# Tuning a minibinder against the copper chaperone PCu(A)C

The target was the copper chaperone PCu(A)C from a Rhodocyclaceae bacterium.

Target sequence: MSFRSHWQGLAASLLLMATAQAAHADVLAIRDAYVREMPPVARNTAAFLVLANPGQAAVTVVGASTPAAARAELHDHLRDGEVMRMRRVESVEVPAGGEVRFAPGGLHVMLMDLAAPLRAGQVVAIDLVLADGQHVTVQAPVRPMATMGMPPAAGGGHGDMRH

Starting 82-residue binder: QPDFRFSKGETVPLLDGEDPDIYRARIIGPDDGELDQDNPDAIITVEFSRDDEDGIETATLRMTLRDFKEFIRENAAYRPAQ

Predicted starting complex, target first:
């Protein structure tokens, strides 16, 4: 019985775990992620972010989930004649070396049936599901409604969202 | 660009996901004076209400008229005039 094989096995396991974390971080780069704070009576909200693909192959996002909500879906705003409406999209492709922006008035992650009201300063974990079965975790701070921000003349703190 | 105009006390239905009649917004302030429709930086008080199985939930928030109009564009079951 050789205890050297036990040491080598432990070292290999630690290296694999570190390698997996680095590989996971390289699939998509996430920037400017946030969740919109909504009035407490709202049961839904939206998340926004930039997805950057540093790789040489396109990456396709096919879904989302979060412990903060019962469902999460990819949505877009579409013009249907004279009406703007939100519609679920099946997937979002991020081209090789490109990026896609999720922003108000466009693509967003809809968070549906919130488990509790979200407050400015909290961080929401959002799991993005890729077409190849990989997952990308996003840490998205809850940002105050821009409507509480605050015209310069009325200048209040973000705490004004607390009524 | 469309110019949303709202009366004080007017109720605006809001989208909550795909369900447009679950909750609503109502302008209940400014506290003093008339609502100045032509001042996008005017501070208004908005009452948000939801009906659910346990009754009516209500929250009030203060915001600029500009920010309320932007919020309505994204969240109301709104059809602008043709």
């Amino acid at each position: 019985m050789s205890f050297r094989s036990h040491w080598q096995g432990l070292a290999a396991s630690l290296l694999l775990m570190a390698t997996a974390q680095a590989a996971h971080a390289d699939v998509l780069a996430i920037r400017d992620a946030y969740v919109r704070e909504m009035p407490p009576v709202a049961r839904n909200t939206a998340a926004f972010l930039v997805l950057a693909n540093p790789g040489q192959a396109a990456v396709t996002v096919v879904g989302a989930s979060t412990p903060a909500a019962a469902r999460a879906e990819l949505h877009d705003h579409l013009r249907d004649g004279e009406v703007m409406r939100m519609r679920r999209v099946e997937s979002v492709e991020v081209p090789a070396g490109g990026e896609v922006r999720f922003a108000p008035g466009g693509l967003h992650v809809m968070l549906m049936d919130l488990a509790a009201p979200l407050r400015a300063g909290q961080v929401v974990a959002i799991d993005l599901v890729l077409a190849d079965g990989q997952h990308v975790t996003v840490q998205a701070p809850v940002r105050p409604m821009a409507t509480m921000g605050m015209p310069p003349a009325a200048g209040g703190g973000h705490g004004d969202m607390r009524h | 660009q469309p110019d949303f105009r709202f009366s004080k006390g007017e109720t605006v239905p809001l989208l909550d996901g795909e369900d447009p009649d679950i909750y609503r917004a109502r302008i209940i302030g400014p506290d003093d004076g008339e609502l100045d429709q032509d001042n996008p930086d005017a501070i208004i008080t908005v009452e948000f209400s939801r009906d659910d199985e346990d009754g009516i939930e209500t929250a009030t928030l203060r915001m600029t008229l500009r920010d309320f109009k932007e919020f309505i564009r994204e969240n109301a079951a709104y059809r602008p005039a043709q």

The starting site centred on a largely nonpolar target loop, M38 to A42, flanked by charged R36 and R43 and polar N44. Nearby lay a second target loop carrying M145, A146 and T147.

All structures and binding outcomes here were computed predictions, never laboratory measurements. Each round mutated the parent sequence, meaning the best binder so far.

## Round 1: D67→S

D67→S scored above the starting design and was kept. The aspartate, on the binder's helix, had rested against target A146 and T147 and hydrogen-bonded to the T147 backbone, whereas serine only grazed them. The benefit may have come from the accompanying shift in pose, which let binder Y23 hydrogen-bond to the backbone of target P40.

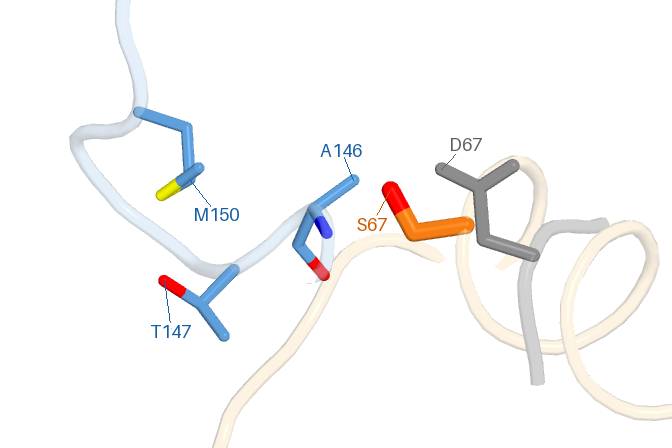
D67→S near target A146, T147 and M150, with the old side chain gray, the new one orange and target residues blue. Here and below, any dashes link polar atoms that lie close in one sampled model; the description keeps to bonds found in a majority of the models.

## Round 2: A59→S

A59→S came out behind in the prediction and was dropped. On the binder's fourth strand, serine pressed against target P40, which alanine had only brushed. The binder shifted and lost the Y23 hydrogen bond, perhaps outweighing new packing on target M38 and P39.

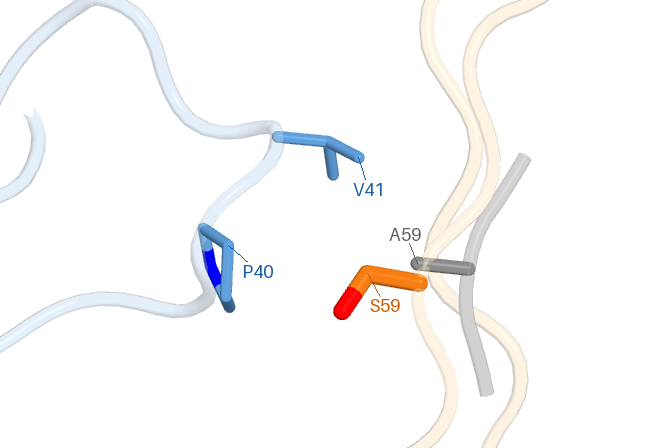
A59→S beside target P40 and V41.

## Round 3: Y23→I + A77→L

The predicted effect of Y23→I + A77→L was positive, and both were carried forward. On the second strand, isoleucine gave up tyrosine's hydrogen bond but still covered nonpolar target V41 and A42. On the helix, leucine kept a backbone hydrogen bond to target M84 and added contact with V83. Either could have helped.

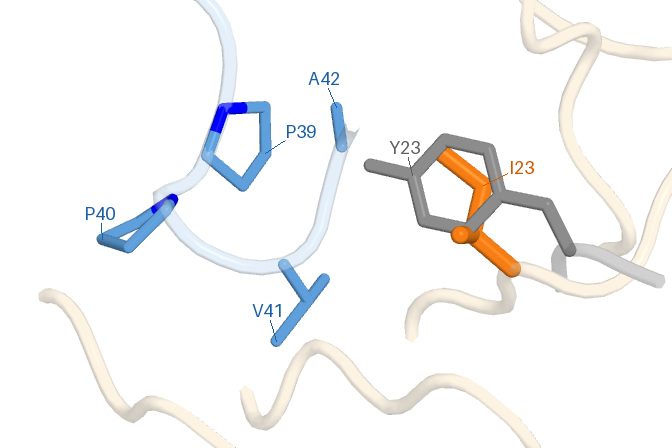
Y23→I beside target P39, P40, V41 and A42.

## Round 4: R50→F + Y78→R + R79→Y

R50→F + Y78→R + R79→Y scored far below the parent sequence and was discarded. Binder R50 had hydrogen-bonded to the backbone of target V41, while binder Y78 and R79 had leaned on target V83 and M84, respectively. The variant could not be placed reliably, leaving the cause unclear.

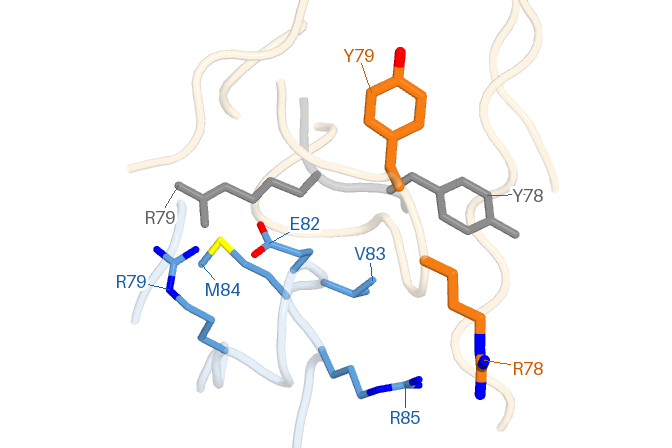
Y78→R + R79→Y near target E82, V83, M84 and R85.

## Round 5: L15→F + L61→R + N75→L + A76→L

L15→F + L61→R + N75→L + A76→L came out ahead in the prediction and became the parent sequence. Binder R61, on the fourth strand, kept contact with target M145 and added a salt bridge to E37. Binder L75 traded a hydrogen bond to target R36 for nonpolar contact with M38. Both were plausible contributors, though neither was tested alone. Binder F15 touched target M86 as leucine had, and binder L76 found no lasting partner.

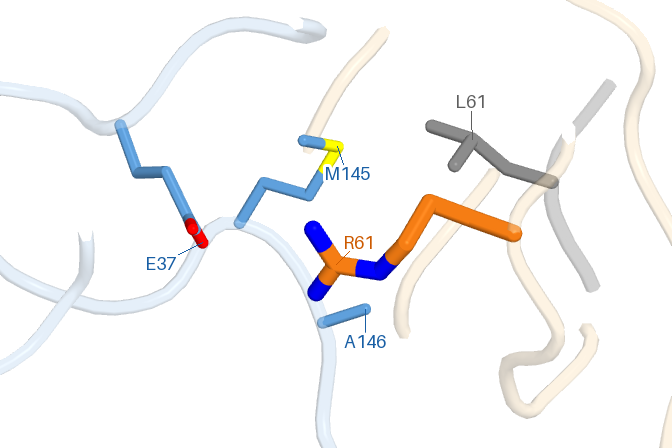
L61→R beside target E37, M145 and A146.

## Round 6: I23→Y + A59→S + R79→F

For I23→Y + A59→S + R79→F, the predicted effect was strongly negative, so the parent sequence stood. Tyrosine added contact with target V41, and serine stayed on target P40. Phenylalanine reached target M86 and M110, while binder F15 lost M86. These contacts did not single out a cause.

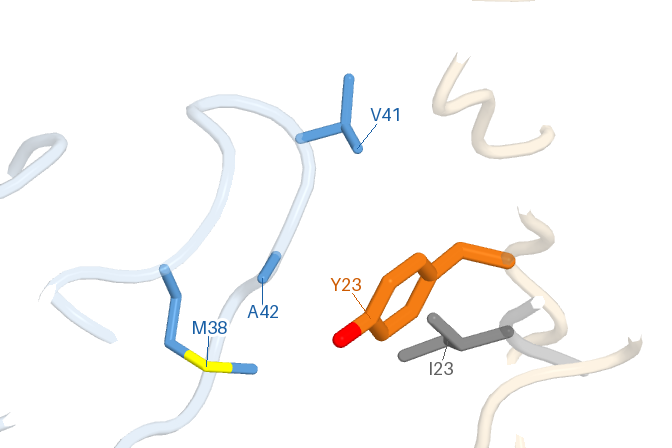
I23→Y near target M38, V41 and A42.

## Round 7: I23→Y

I23→Y alone scored far below the parent sequence and was rejected. Tyrosine touched target M38, P39, V41 and A42, where isoleucine had touched only A42, so broader contact was no guarantee of improvement. The bulky ring probably suited this loop less well, which could also explain round 6.

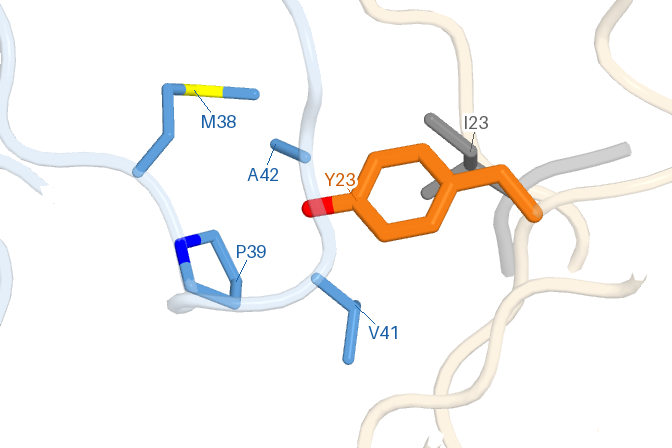
I23→Y beside target M38, P39, V41 and A42.

## Round 8: R79→Q

R79→Q scored about level with the parent sequence and was not adopted. In the loop after the binder's helix, arginine had lain against target V83, which glutamine merely skimmed. That contact apparently contributed little.

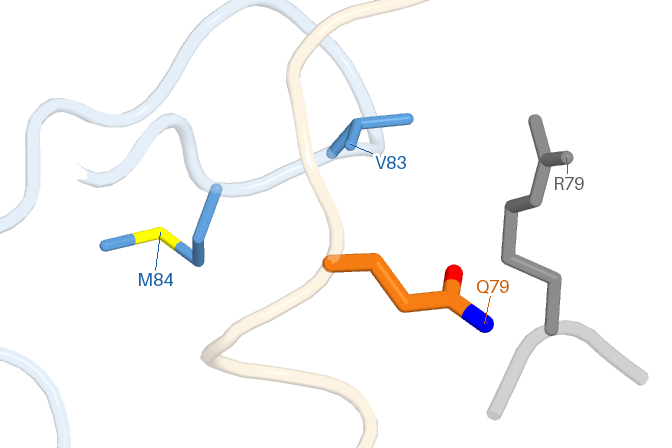
R79→Q near target V83 and M84, with the old binder overlaid on the new pose.

## Round 9: F48→W + S49→N + L75→R + R79→S

F48→W + S49→N + L75→R + R79→S came out far behind in the prediction and was dropped. No trustworthy pose emerged. Tryptophan may have crowded the space binder F48 had filled against target P39 and M145, or the new arginine may have repelled target R36.

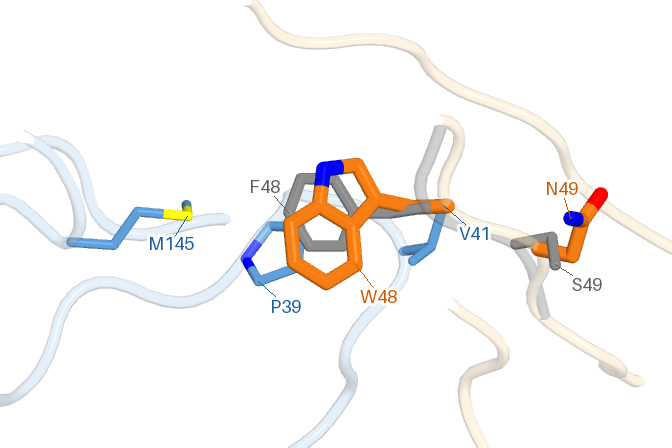
F48→W + S49→N near target P39, V41 and M145, with the variant overlaid on the earlier design's pose.

## Round 10: G17→A + R62→K + L75→M + R79→M

G17→A + R62→K + L75→M + R79→M scored far below the parent sequence, which was retained. Binder M75 lost leucine's contact with target R36. However, lysine still met target M148, binder M79 still met target V83, and alanine remained peripheral. Such small differences did not explain the drop.

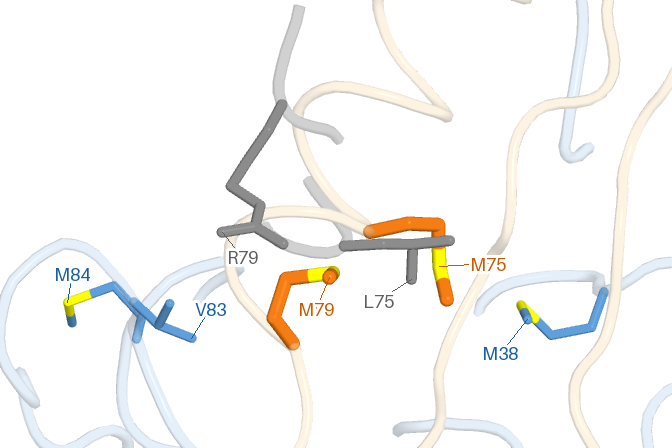
L75→M + R79→M near target M38, V83 and M84, with the old binder overlaid on the new pose.

## Round 11: A59→S + Y78→I + R79→F

A59→S + Y78→I + R79→F had a positive predicted effect, and all three were kept. Binder Y78 had lacked a stable partner, but isoleucine nestled against target R36, F48 and P104, its backbone hydrogen-bonding to target H77. Phenylalanine exchanged arginine's contact with target V83 for M38, T45, M86 and M110, a methionine-rich patch suited to an aromatic ring. Serine remained on target P40.

Burying nonpolar surface at the helix end probably helped. A59→S and R79→F had also appeared in round 6, where I23→Y may have masked any benefit.

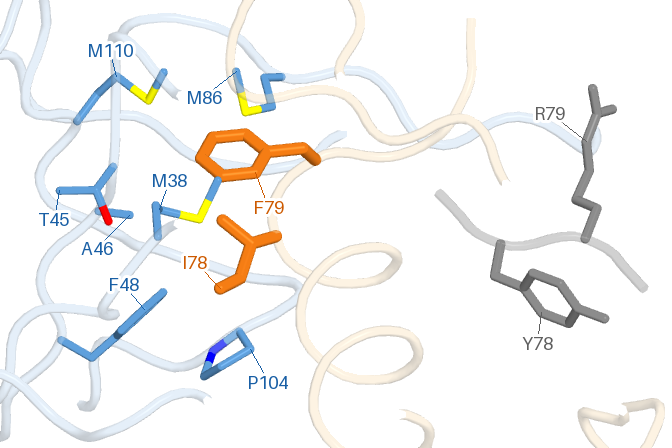
Y78→I + R79→F among target M38, F48, M86, P104 and M110, with the old binder overlaid on the new pose.

## Round 12: E18→Y + T58→V + R61→Y + L75→N

E18→Y + T58→V + R61→Y + L75→N fell far behind in the prediction and was discarded. Binder Y18 gained contacts around target H75 and R88, while valine stayed marginal. The pose shifted, binder Y61 lacked the salt bridge to target E37, and binder N75 lacked the packing on target M38. Undoing those round 5 contacts may have been costly.

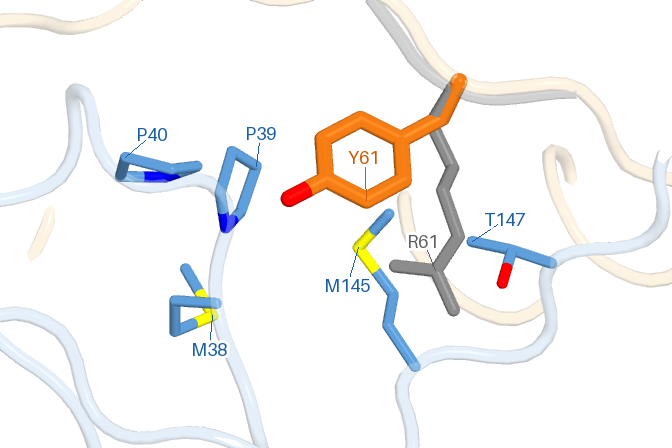
R61→Y near target P39, P40, M145 and T147, with the old binder overlaid on the new pose.

## Round 13: D16→S + S67→D + L75→M

The predicted effect of D16→S + S67→D + L75→M was roughly neutral, and the parent sequence stayed. Serine lost most of binder D16's contacts with target A42 to N44 but kept its backbone hydrogen bond to N44. Methionine again touched target M38 without R36. Binder D67 made the same contacts as serine, suggesting that round 1's advantage depended on context.

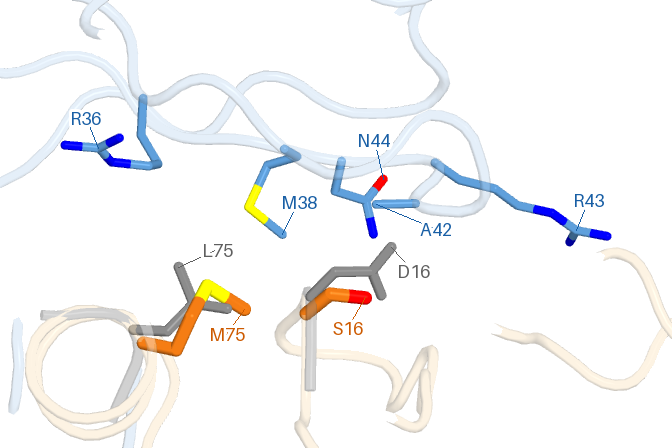
D16→S + L75→M near target R36, M38, A42, R43 and N44.

## Round 14: G17→Y + I43→Q + I78→T + F79→W

G17→Y + I43→Q + I78→T + F79→W scored far below the parent sequence and was rejected. Threonine lost the packing on target F48 and P104, tryptophan kept only target M110, and glutamine let go of target M148. Tyrosine reached target M86 and M110, possibly competing with tryptophan. Poorer nonpolar fit was a likely cause.

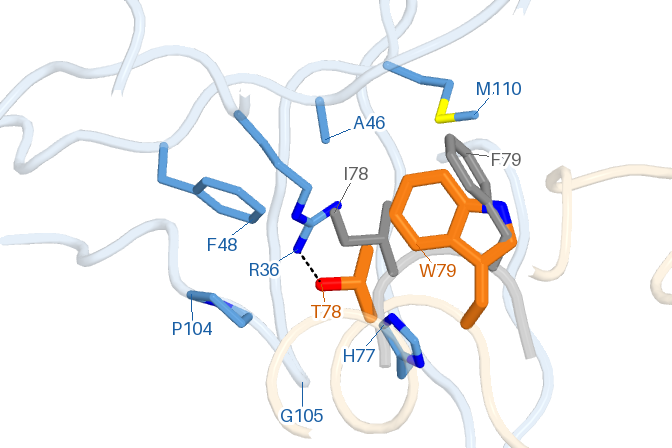
I78→T + F79→W among target R36, F48, H77, P104 and M110.

## Round 15: D16→M + F48→L

D16→M + F48→L had a strongly negative predicted effect and was not kept. Methionine could not reproduce aspartate's hydrogen bonds to the backbone of target R43 and N44, and leucine held target P39 but lost M145. Since round 13 had tolerated losing those bonds, methionine's bulk or the missing aromatic ring seemed the likelier cause.

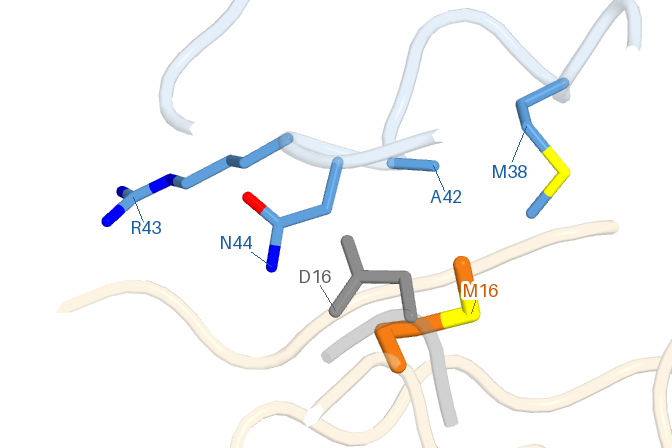
D16→M near target M38, A42, R43 and N44.

## What this target wants from a binder

The best design came from round 11 and scored far above the start in the prediction.

Final sequence: QPDFRFSKGETVPLFDGEDPDIIRARIIGPDDGELDQDNPDAIITVEFSRDDEDGIETSTRRMTLRSFKEFIRELLLIFPAQ

It carried L15→F + Y23→I + A59→S + L61→R + S67 in place of aspartate, along with N75→L + A76→L + A77→L + Y78→I + R79→F.

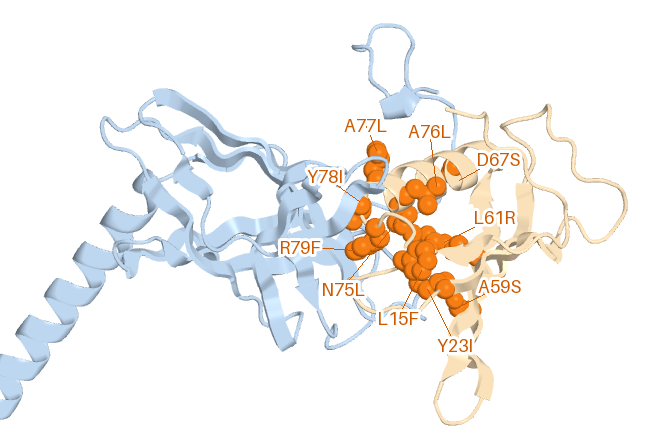
The final complex, with the target pale blue, the binder pale orange and side chains that differ from the start as orange spheres.

The predictions favored nonpolar side chains over the target's M38 to A42 loop: compact isoleucine at binder position 23, phenylalanines at 48 and 71, and leucine at 75. They also favored extending that surface, with binder I78 against target F48 and P104 and binder F79 among the target's methionines.

Polar contacts bordered this core in the model. Binder R61, E74 and D21 paired with the opposite charges of target E37, R36 and R43, respectively. Small polar residues at binder positions 16, 64 and 67 hydrogen-bonded to the target's backbone.

The predictions most clearly disfavored tyrosine at binder position 23, and A59→S was unfavorable when tried alone. Designs that replaced binder F48, removed the R61 salt bridge or put arginine or threonine at position 78 also fared poorly, although those mutations were only tested alongside others.